# Mutating an antibody Fv against a DUF1508 domain-containing protein

The target is a DUF1508 domain-containing protein from Rhodospirillales.

Target sequence: MGVHDIMITEPHPCRRGFFRRIYARIQTSHTGDYWIWRQIDETGQPLTDAERSFESEDAALSDAVRSLNGQAVAI

Starting heavy chain (HC) and light chain (LC), each numbered sequentially: VH: EVQLVQSGAEVKKPGASVKVSCKASGYHFAVYITHWVRQAPGQGLEWIGGINALLDRKVYRRKFQGRVTMTADTSTSTVYMELSSLRSEDTAVYYCARLQSFRSGNVWGQGTLVTVSS VL: DVQVTQSPSSLSASVGDRVTITCRSSQSLLLDGGKNYLSWYLHKPGKAPQLLIYEASNRASGVPDRFSGSGSGTDFTLTISSLQPEDFATYYCMQDLEYPYTFGQGTKVEIK

This is the structural model for those sequences.
């Protein structure tokens, strides 16, 4: 089980000079034959359910970062 | 152990290009932005740009726009910075870095001296 | 673009001295949530820069207690409470509120 502090600061694709700042604490867990991830709060409580499984911790982290980026863009 | 290891020193003539490599180990580099920073002799630190390999997202400082290209190879955990149309003022030590402002989020390569001379 | 300016550009000090370096930003680095996007780095010739302070006042892992950061908004200070022989270096502030990230011009701390 791992805890990862992730921050993405990216230029807004359409508004020059604006940045989207995404900070999340991501918990990864190895359960049986697979990895899952959830976002957790500062006390370690889950903010999201685990929705997908992965063959490695790196794959889980990649999915977490793509999900964070999708939240910033789509909503 | 988390580290960034850069390619060796380069000597180039004006007008040439240089491509510096930065190999990450001990962490999943592609989810973080890898930044490039340089220091010319007698000068301060200067941010060049950065790349997020996972998202294929690149940001360059305006003065380097058009001369710099950052790429990544996820299979080798390596980021590259290529600077073209080299001038003598591009002589500097070039660093790659993870610049996350958390307690242990900062990692720097050892630096690569690029010398541009006739 | 956000500019950060350091003072002084250089100073001479003896081991054991208290050293103070200031950094001023052209705009506030304080974002909602109370965090200041200002870092302090130490840089010695032939070595990579080393993070000392993040978010204006937090010591990075492994950084000795003699280093402290203070300030908020536009005015920030790095203090070395008792200068040690290994502290002779150039110090930089950096803002990471927005791209392009920008460094101060540096403060060279030399032995007297």
């Amino acid at each position: 089980m791992g805890v990862h502090d992730i921050m993405i600061t990216e230029p807004h694709p359409c508004r020059r000079g604006f940045f989207r700042r995404i900070y999340a604490r991501i918990q990864t867990s190895h359960t049986g034959d697979y990895w899952i991830w959830r976002q957790i709060d500062e006390t370690g409580q889950p903010l999201t359910d685990a929705e997908r499984s992965f063959e490695s911790e790196d794959a889980a982290l990649s999915d977490a970062v793509r999900s964070l980026n999708g939240q910033a863009v789509a909503i | 152990e988390v580290q960034l290891v850069q390619s060796g020193a380069e000597v180039k003539k004006p007008g040439a290009s240089v491509k510096v490599s930065c190999k990450a180990s001990g962490y999943h580099f592609a989810v973080y932005i890898t930044h490039w920073v340089r220091q010319a002799p007698g000068q301060g630190l200067e941010w060049i740009g950065g790349i997020n390999a996972l998202l294929d997202r690149k940001v360059y400082r305006r003065k380097f726009q058009g001369r710099v290209t950052m790429t990544a190879d996820t299979s080798t955990s390596t980021v590259y910075m290529e600077l073209s149309s080299l001038r003598s003022e591009d002589t500097a030590v070039y660093y790659c870095a993870r610049l996350q402002s958390f307690r242990s989020g900062n990692v720097w390569g050892q630096g690569t001296l690029v010398t541009v001379s006739s | 673009d956000v500019q950060v300016t350091q003072s002084p550009s250089s100073l001479s000090a003896s081991v054991g001295d208290r050293v103070t370096i200031t950094c001023r930003s052209s705009q506030s680095l304080l974002l909602d949530g109370g965090k200041n996007y200002l870092s302090w780095y130490l840089h010695k010739p032939g070595k990579a820069p080393q993070l000392l302070i993040y978010e204006a006042s937090n010591r990075a892992s492994g950084v000795p207690d003699r280093f402290s950061g203070s300030g908020s908004g536009t005015d920030f200070t790095l203090t070395i409470s008792s200068l040690q022989p290994e502290d002779f270096a150039t110090y930089y502030c950096m803002q990471d509120l927005e791209y392009p990230y920008t460094f101060g011009q540096g403060t060279k701390v030399e032995i007297k």

Every structure here is computed, and every outcome comes from comparing predicted complexes rather than from measurement.

1. HC Leu54→Trp replaces a CDR-H2 leucine that rests against Ser62, Val65 and Arg66 on a target helix. The mutant ranks lower than the starting design, which remains the current lead. No reliable binding arrangement emerges, so the tryptophan's contacts are unknown. Its rigid double ring may be hard to accommodate where leucine lies close to the helix.

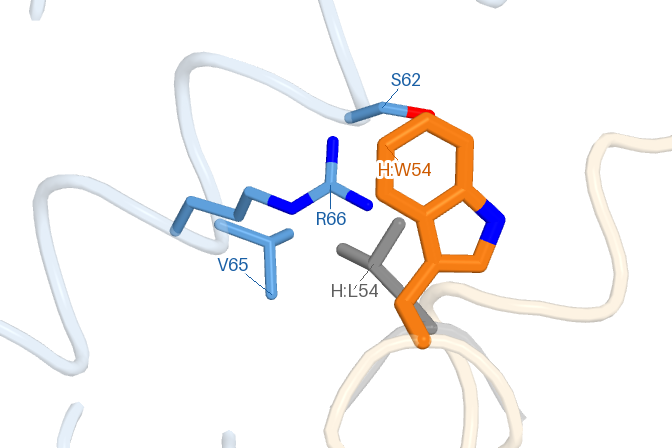
HC Leu54→Trp is overlaid on the earlier design's pose, with the old side chain gray, the new one orange, and target Ser62, Val65 and Arg66 blue. The close-ups each come from a single predicted structure, whose polar contacts are dashed; the text counts only contacts that most of the models share.

2. HC Asn52→Trp changes a CDR-H2 residue that has no consistent contact with the target. Predicted affinity rises, and this mutant becomes the current lead. The tryptophan meets target Met7, Val65, Asn69 and Ile75, probably filling a largely nonpolar space that asparagine leaves open. The pose also shifts: HC Ile33 now reaches target Met7 and Ile75, while HC Arg57 trades its salt bridge to target Glu10 and hydrogen bond to target Asn69 for a bond to the backbone of target Ala72. Some of the benefit may come from this rearrangement.

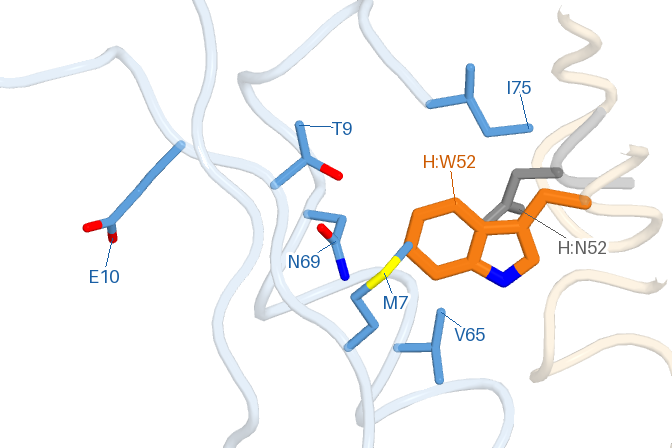
HC Asn52→Trp is shown with target Met7, Thr9, Glu10, Val65, Asn69 and Ile75.

3. HC Trp52→Tyr puts a different aromatic where tryptophan spans target Met7, Val65, Asn69 and Ile75. The change is computed to be unfavorable, so Trp52 stays. Tyrosine still touches target Met7 and Val65 and hydrogen-bonds to the Met7 backbone, but misses the other two. HC Tyr32, Ile33 and Arg57 each lose a contact, although LC Lys35 gains a salt bridge to target Glu42. Broad coverage appears to be worth more here than the added polar interactions.

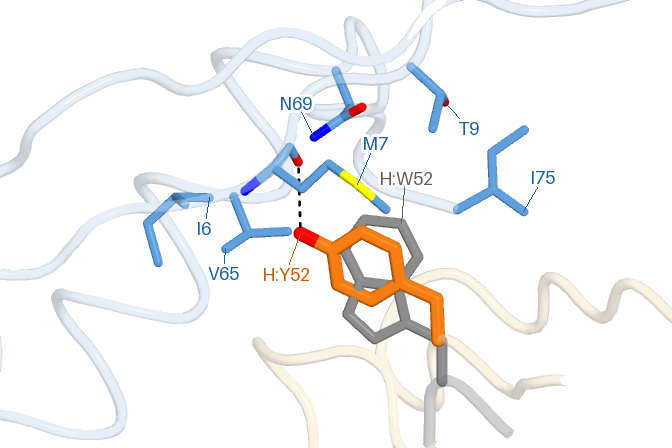
HC Trp52→Tyr appears among target Ile6, Met7, Thr9, Val65, Asn69 and Ile75.

4. HC Gly50→Pro alters a CDR-H2 glycine that only grazes target Ile75. The mutant ranks about level with the current lead and is not kept. Proline settles against Ile75, but the backbones of LC Asp96 and Leu97 lose their hydrogen bonds to target Arg21. A gain on one chain may be cancelled by losses on the other.

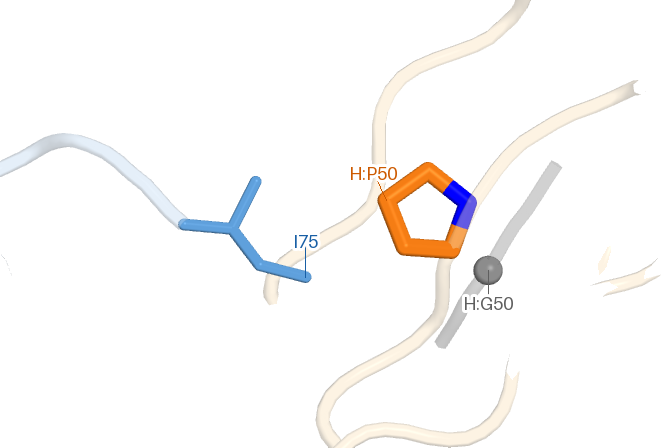
HC Gly50→Pro is drawn beside target Ile75.

5. LC Leu97→Tyr changes a CDR-L3 residue whose backbone hydrogen-bonds to target Arg21. Predicted affinity is essentially unchanged, and leucine is retained. Tyrosine makes the same bond, which makes sense for an interaction that does not use the side chain. Elsewhere, HC Tyr32 leaves target Ile6 and LC Leu31 leaves target His12, at little apparent cost.

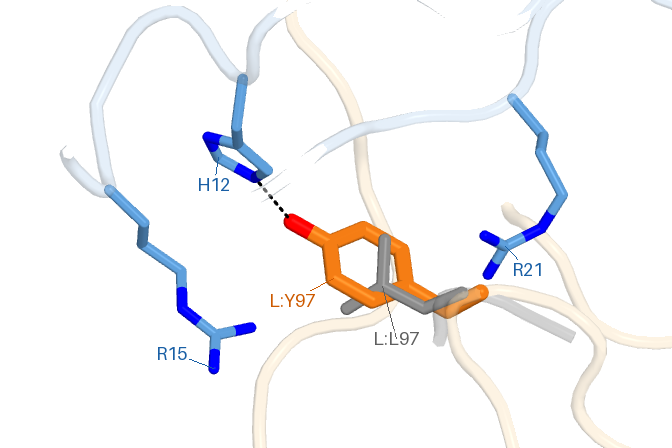
LC Leu97→Tyr is shown with target His12, Arg15 and Arg21.

6. HC Val31→Ile adds one carbon to a CDR-H1 side chain lying against Leu61 and Val65 of the target helix. The mutation is computed to be roughly neutral, and valine stays. Isoleucine touches the same pair, so the extra carbon seems to add little. HC Arg103 gains a salt bridge to target Asp5, while HC Tyr32 loses contact with target Ile6.

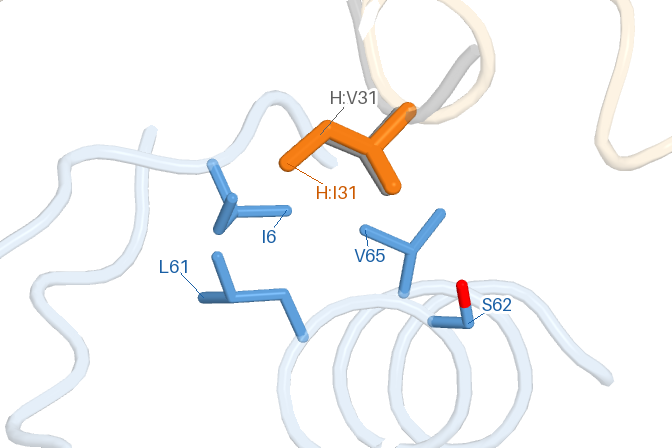
HC Val31→Ile appears with target Ile6, Leu61, Ser62 and Val65.

7. HC Val31→Leu replaces the same valine, next to target Leu61 and Val65, with a side chain that branches farther from the backbone. This mutant comes out behind in the prediction and is dropped. Leucine keeps both contacts and adds target Ser62, but HC His28 loses its hydrogen bonds to target Asp58 and Ser62. The HC Tyr32 contact also goes, as it does with isoleucine. Because isoleucine is the same size and is tolerated, the likelier problem is that leucine's shape disturbs His28.

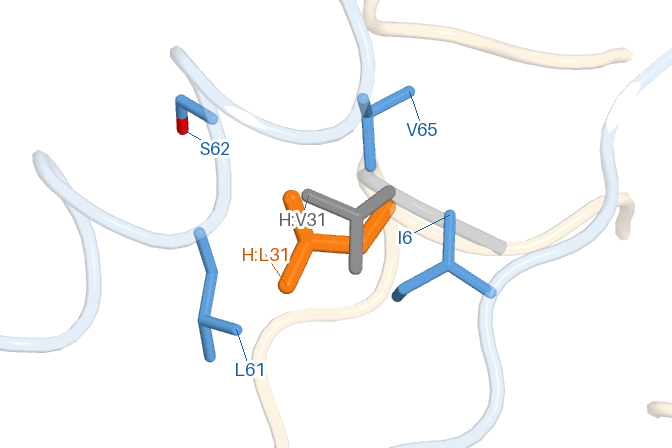
HC Val31→Leu is drawn with target Ile6, Leu61, Ser62 and Val65.

8. HC Ser101→Met lengthens a CDR-H3 residue that makes no persistent target contact. The mutant ranks higher and becomes the current lead, carrying both HC Trp52 and Met101. Methionine only brushes target Tyr23, which hardly explains the gain. However, HC Arg103 no longer sits near target Arg25, so relief of repulsion between these positive charges may contribute.

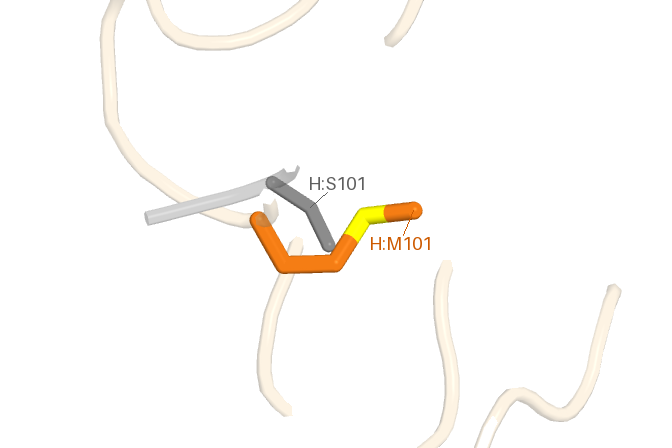
HC Ser101→Met is shown with no target residue near enough to draw.

9. HC Leu54→Phe puts an aromatic ring where leucine meets target Ser62, Val65 and Arg66. Predicted affinity falls sharply, and the current lead is unchanged. As with tryptophan, the antibody cannot be placed on the target with confidence, leaving no contacts to interpret. Together, the two mutants suggest that this stretch of helix accommodates leucine better than a broad, flat ring.

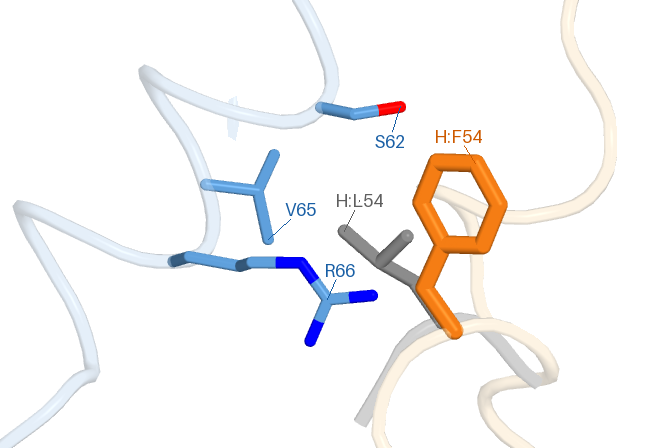
HC Leu54→Phe is overlaid on the earlier design's pose beside target Ser62, Val65 and Arg66.

10. HC His28→Tyr changes a CDR-H1 histidine that leans on target Asp58 and hydrogen-bonds to both its backbone and target Ser62. The prediction is close to a tie, so histidine remains. Tyrosine preserves the packing and the Ser62 bond but lacks the backbone bond. Either polar ring seems able to do most of the job.

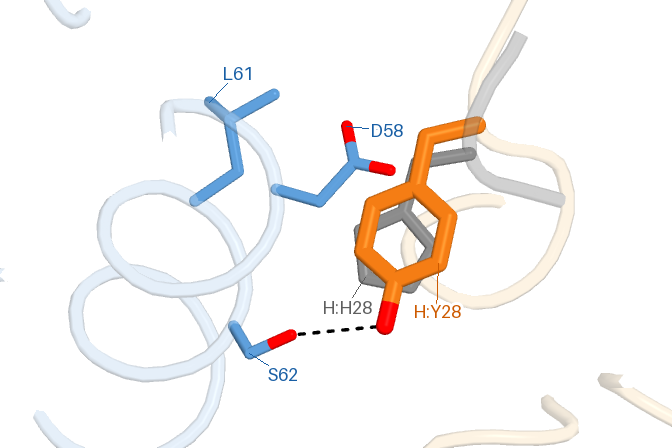
HC His28→Tyr appears with target Asp58, Leu61 and Ser62.

11. HC Gln100→Trp replaces a CDR-H3 glutamine that hydrogen-bonds to the backbone of target Asp5 and lies against target Tyr23. The mutation is computed to be strongly unfavorable and is discarded. Tryptophan spreads over the target's strand residues Asp5, Ile6, Met7 and Tyr23, yet the glutamine's bond disappears, as does one from LC Tyr37 to the backbone of target Arg21. Extra packing probably cannot repay the cost of depriving backbone groups of their partners.

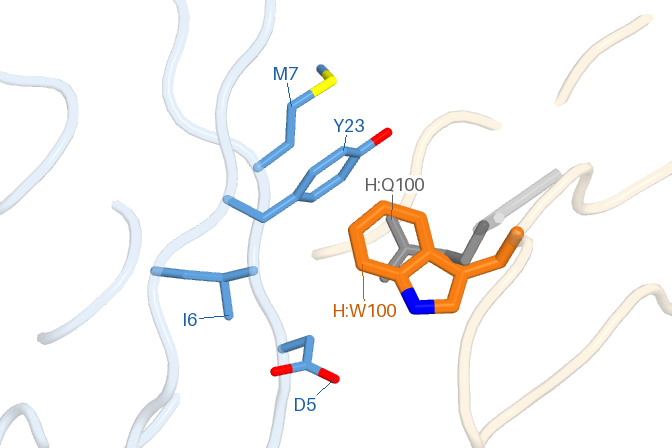
HC Gln100→Trp is drawn among target Asp5, Ile6, Met7 and Tyr23.

12. LC Tyr101→Val shrinks a CDR-L3 residue that makes only glancing contact with target Arg21. Predicted affinity decreases, so tyrosine is kept. Valine has no lasting contact with the target, and HC Arg103 is again close to target Arg25. The tyrosine may help position the neighboring loops, a role that its direct contacts would not reveal.

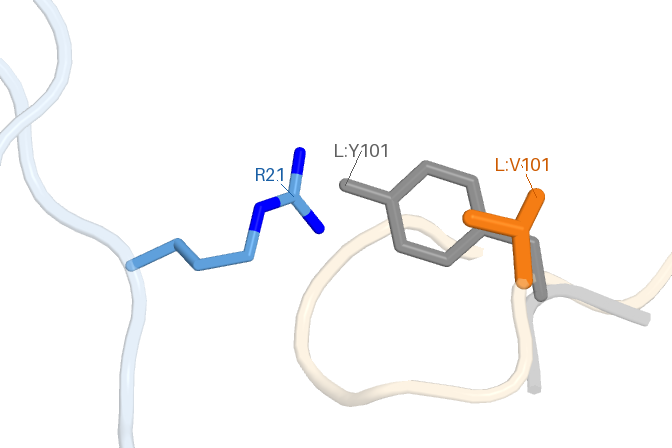
LC Tyr101→Val is shown beside target Arg21.

13. HC Leu54→Gln introduces a polar side chain where leucine covers target Ser62, Val65 and Arg66. The mutant ranks lower, and leucine stays. Glutamine touches target Ser62 and Val65, hydrogen-bonds to Ser62, and bonds through its own backbone to Arg66, though it no longer packs against that arginine. These bonds may not offset the lost nonpolar contact and the cost of taking an amide out of water.

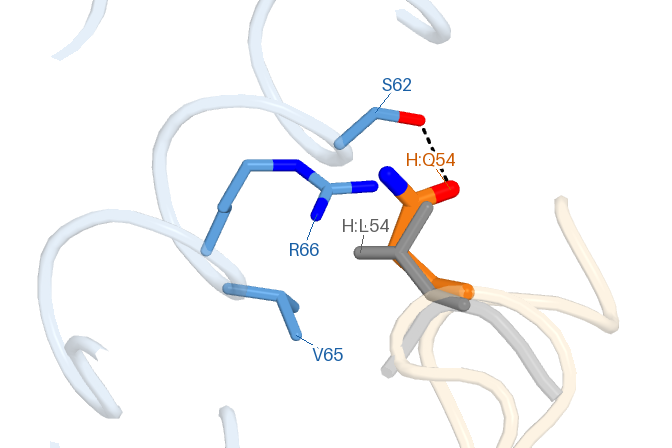
HC Leu54→Gln appears with target Ser62, Val65 and Arg66.

14. HC Met101→Ile exchanges the CDR-H3 methionine, in faint contact with target Tyr23, for a branched residue of similar size. It comes out behind in the prediction, leaving methionine in place. Isoleucine makes no stable target contact, a difference too small to explain the result clearly. Since serine also ranks below methionine, a long, flexible side chain may suit this loop.

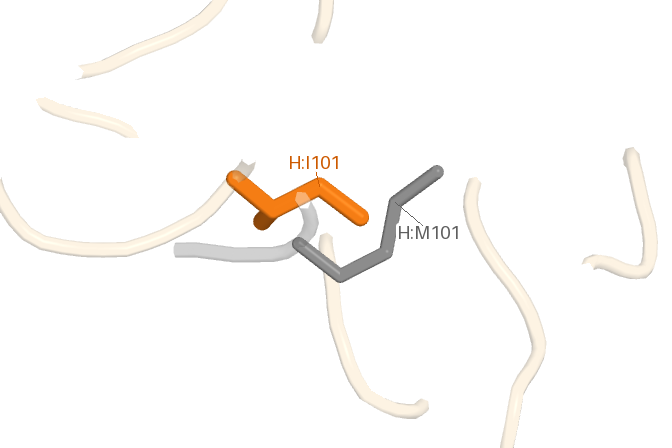
HC Met101→Ile is shown with no target residue close enough to include.

15. HC Ile33→Leu moves the branch point of a CDR-H1 side chain that sits against target Met7 and Ile75. Predicted affinity falls, and the mutation is not carried forward. Leucine reaches the same partners, so the contacts do not account for the difference. A subtle change in fit is possible.

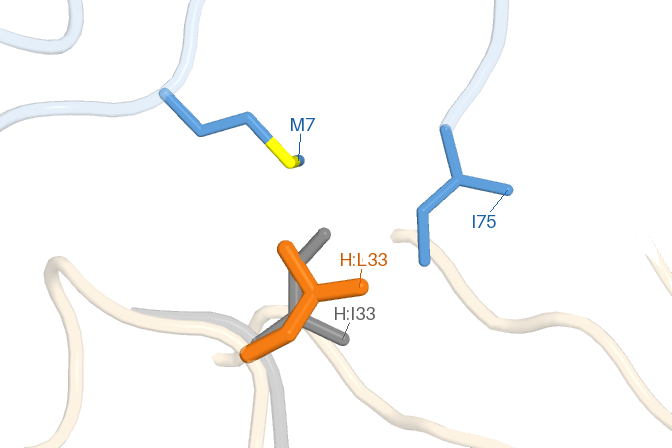
HC Ile33→Leu is drawn with target Met7 and Ile75.

16. HC Ile33→Pro places a cyclic residue where isoleucine touches target Met7 and Ile75. The change is computed to be unfavorable, so the current lead keeps isoleucine. Proline reaches only Met7, HC Arg57 loses its hydrogen bond to the backbone of target Ala74, and HC Arg103 approaches the like-charged target Arg25. Proline's shorter reach and constrained backbone could both contribute.

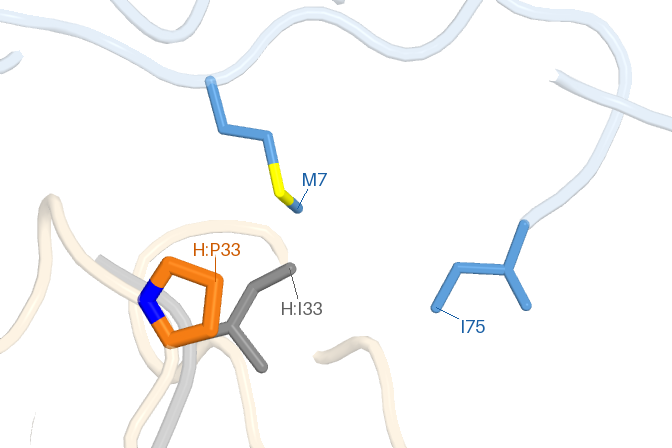
HC Ile33→Pro appears beside target Met7 and Ile75.

17. HC Phe102→Ile replaces a CDR-H3 ring that rests on target Asp5 and Tyr23. The mutant comes out ahead in the prediction and becomes the current lead. Isoleucine touches the same residues, so the contacts leave the gain unexplained. Its smaller side chain may sit more comfortably against these strand residues.

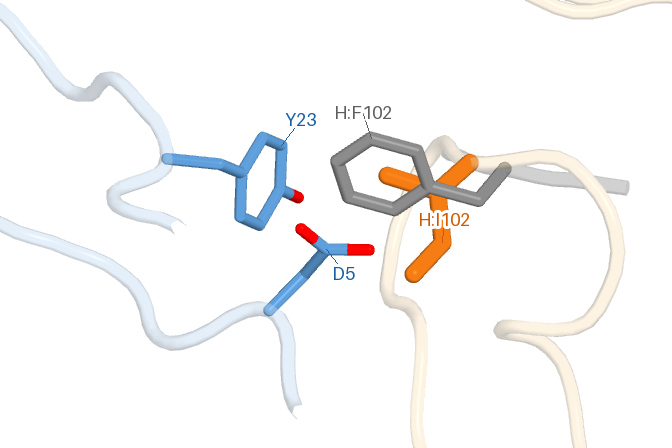
HC Phe102→Ile is shown with target Asp5 and Tyr23.

The best design overall combines HC Asn52→Trp, Ser101→Met and Phe102→Ile with an unchanged LC. It ranks far higher than the starting design, and its interface is predicted with confidence.

Final sequence: VH: EVQLVQSGAEVKKPGASVKVSCKASGYHFAVYITHWVRQAPGQGLEWIGGIWALLDRKVYRRKFQGRVTMTADTSTSTVYMELSSLRSEDTAVYYCARLQMIRSGNVWGQGTLVTVSS VL: DVQVTQSPSSLSASVGDRVTITCRSSQSLLLDGGKNYLSWYLHKPGKAPQLLIYEASNRASGVPDRFSGSGSGTDFTLTISSLQPEDFATYYCMQDLEYPYTFGQGTKVEIK

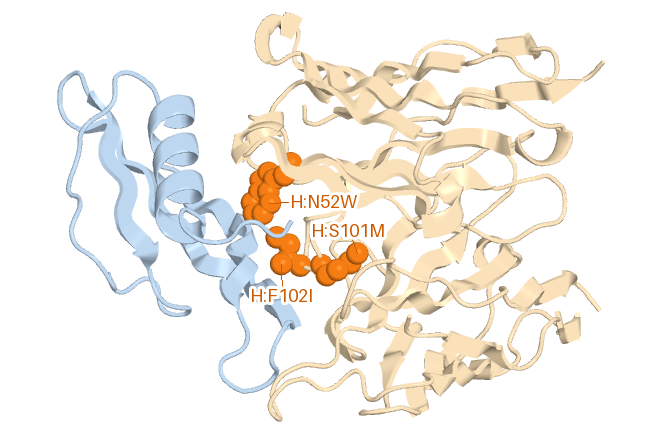
The whole final complex shows the target in pale blue and the binder in pale orange, with side chains that differ from the start as orange spheres.

Against this target, the predictions favor nonpolar coverage of its helix and the neighboring Met7 and Ile75. HC position 52 does best with tryptophan, which spans these features, supported by isoleucine at HC 33. Along the helix, the preferences are leucine at HC 54, valine or isoleucine at HC 31, and a hydrogen-bonding ring, histidine or tyrosine, at HC 28. In the final model, HC Arg57 adds bonds to the target backbone at Asn69, Ala72 and Ala74.

Near target Asp5 and Tyr23, the predictions favor glutamine at HC 100 for its hydrogen bond, flexible methionine at HC 101, whose backbone bonds to Tyr23 in the final model, and isoleucine over phenylalanine at HC 102. LC Tyr37, Asp96 and Leu97 hydrogen-bond with target Arg21, and LC Asp32 forms a salt bridge with target Arg20. LC 97 accepts leucine or tyrosine, while LC 101 prefers tyrosine to valine.

The predictions argue against tryptophan, phenylalanine or glutamine at HC 54, leucine at HC 31, leucine or proline at HC 33, and tryptophan at HC 100. Keeping HC Arg103 away from target Arg25 may also help. Added bulk is favored where the original residue leaves the target untouched, and gives no predicted benefit where the original is already well seated.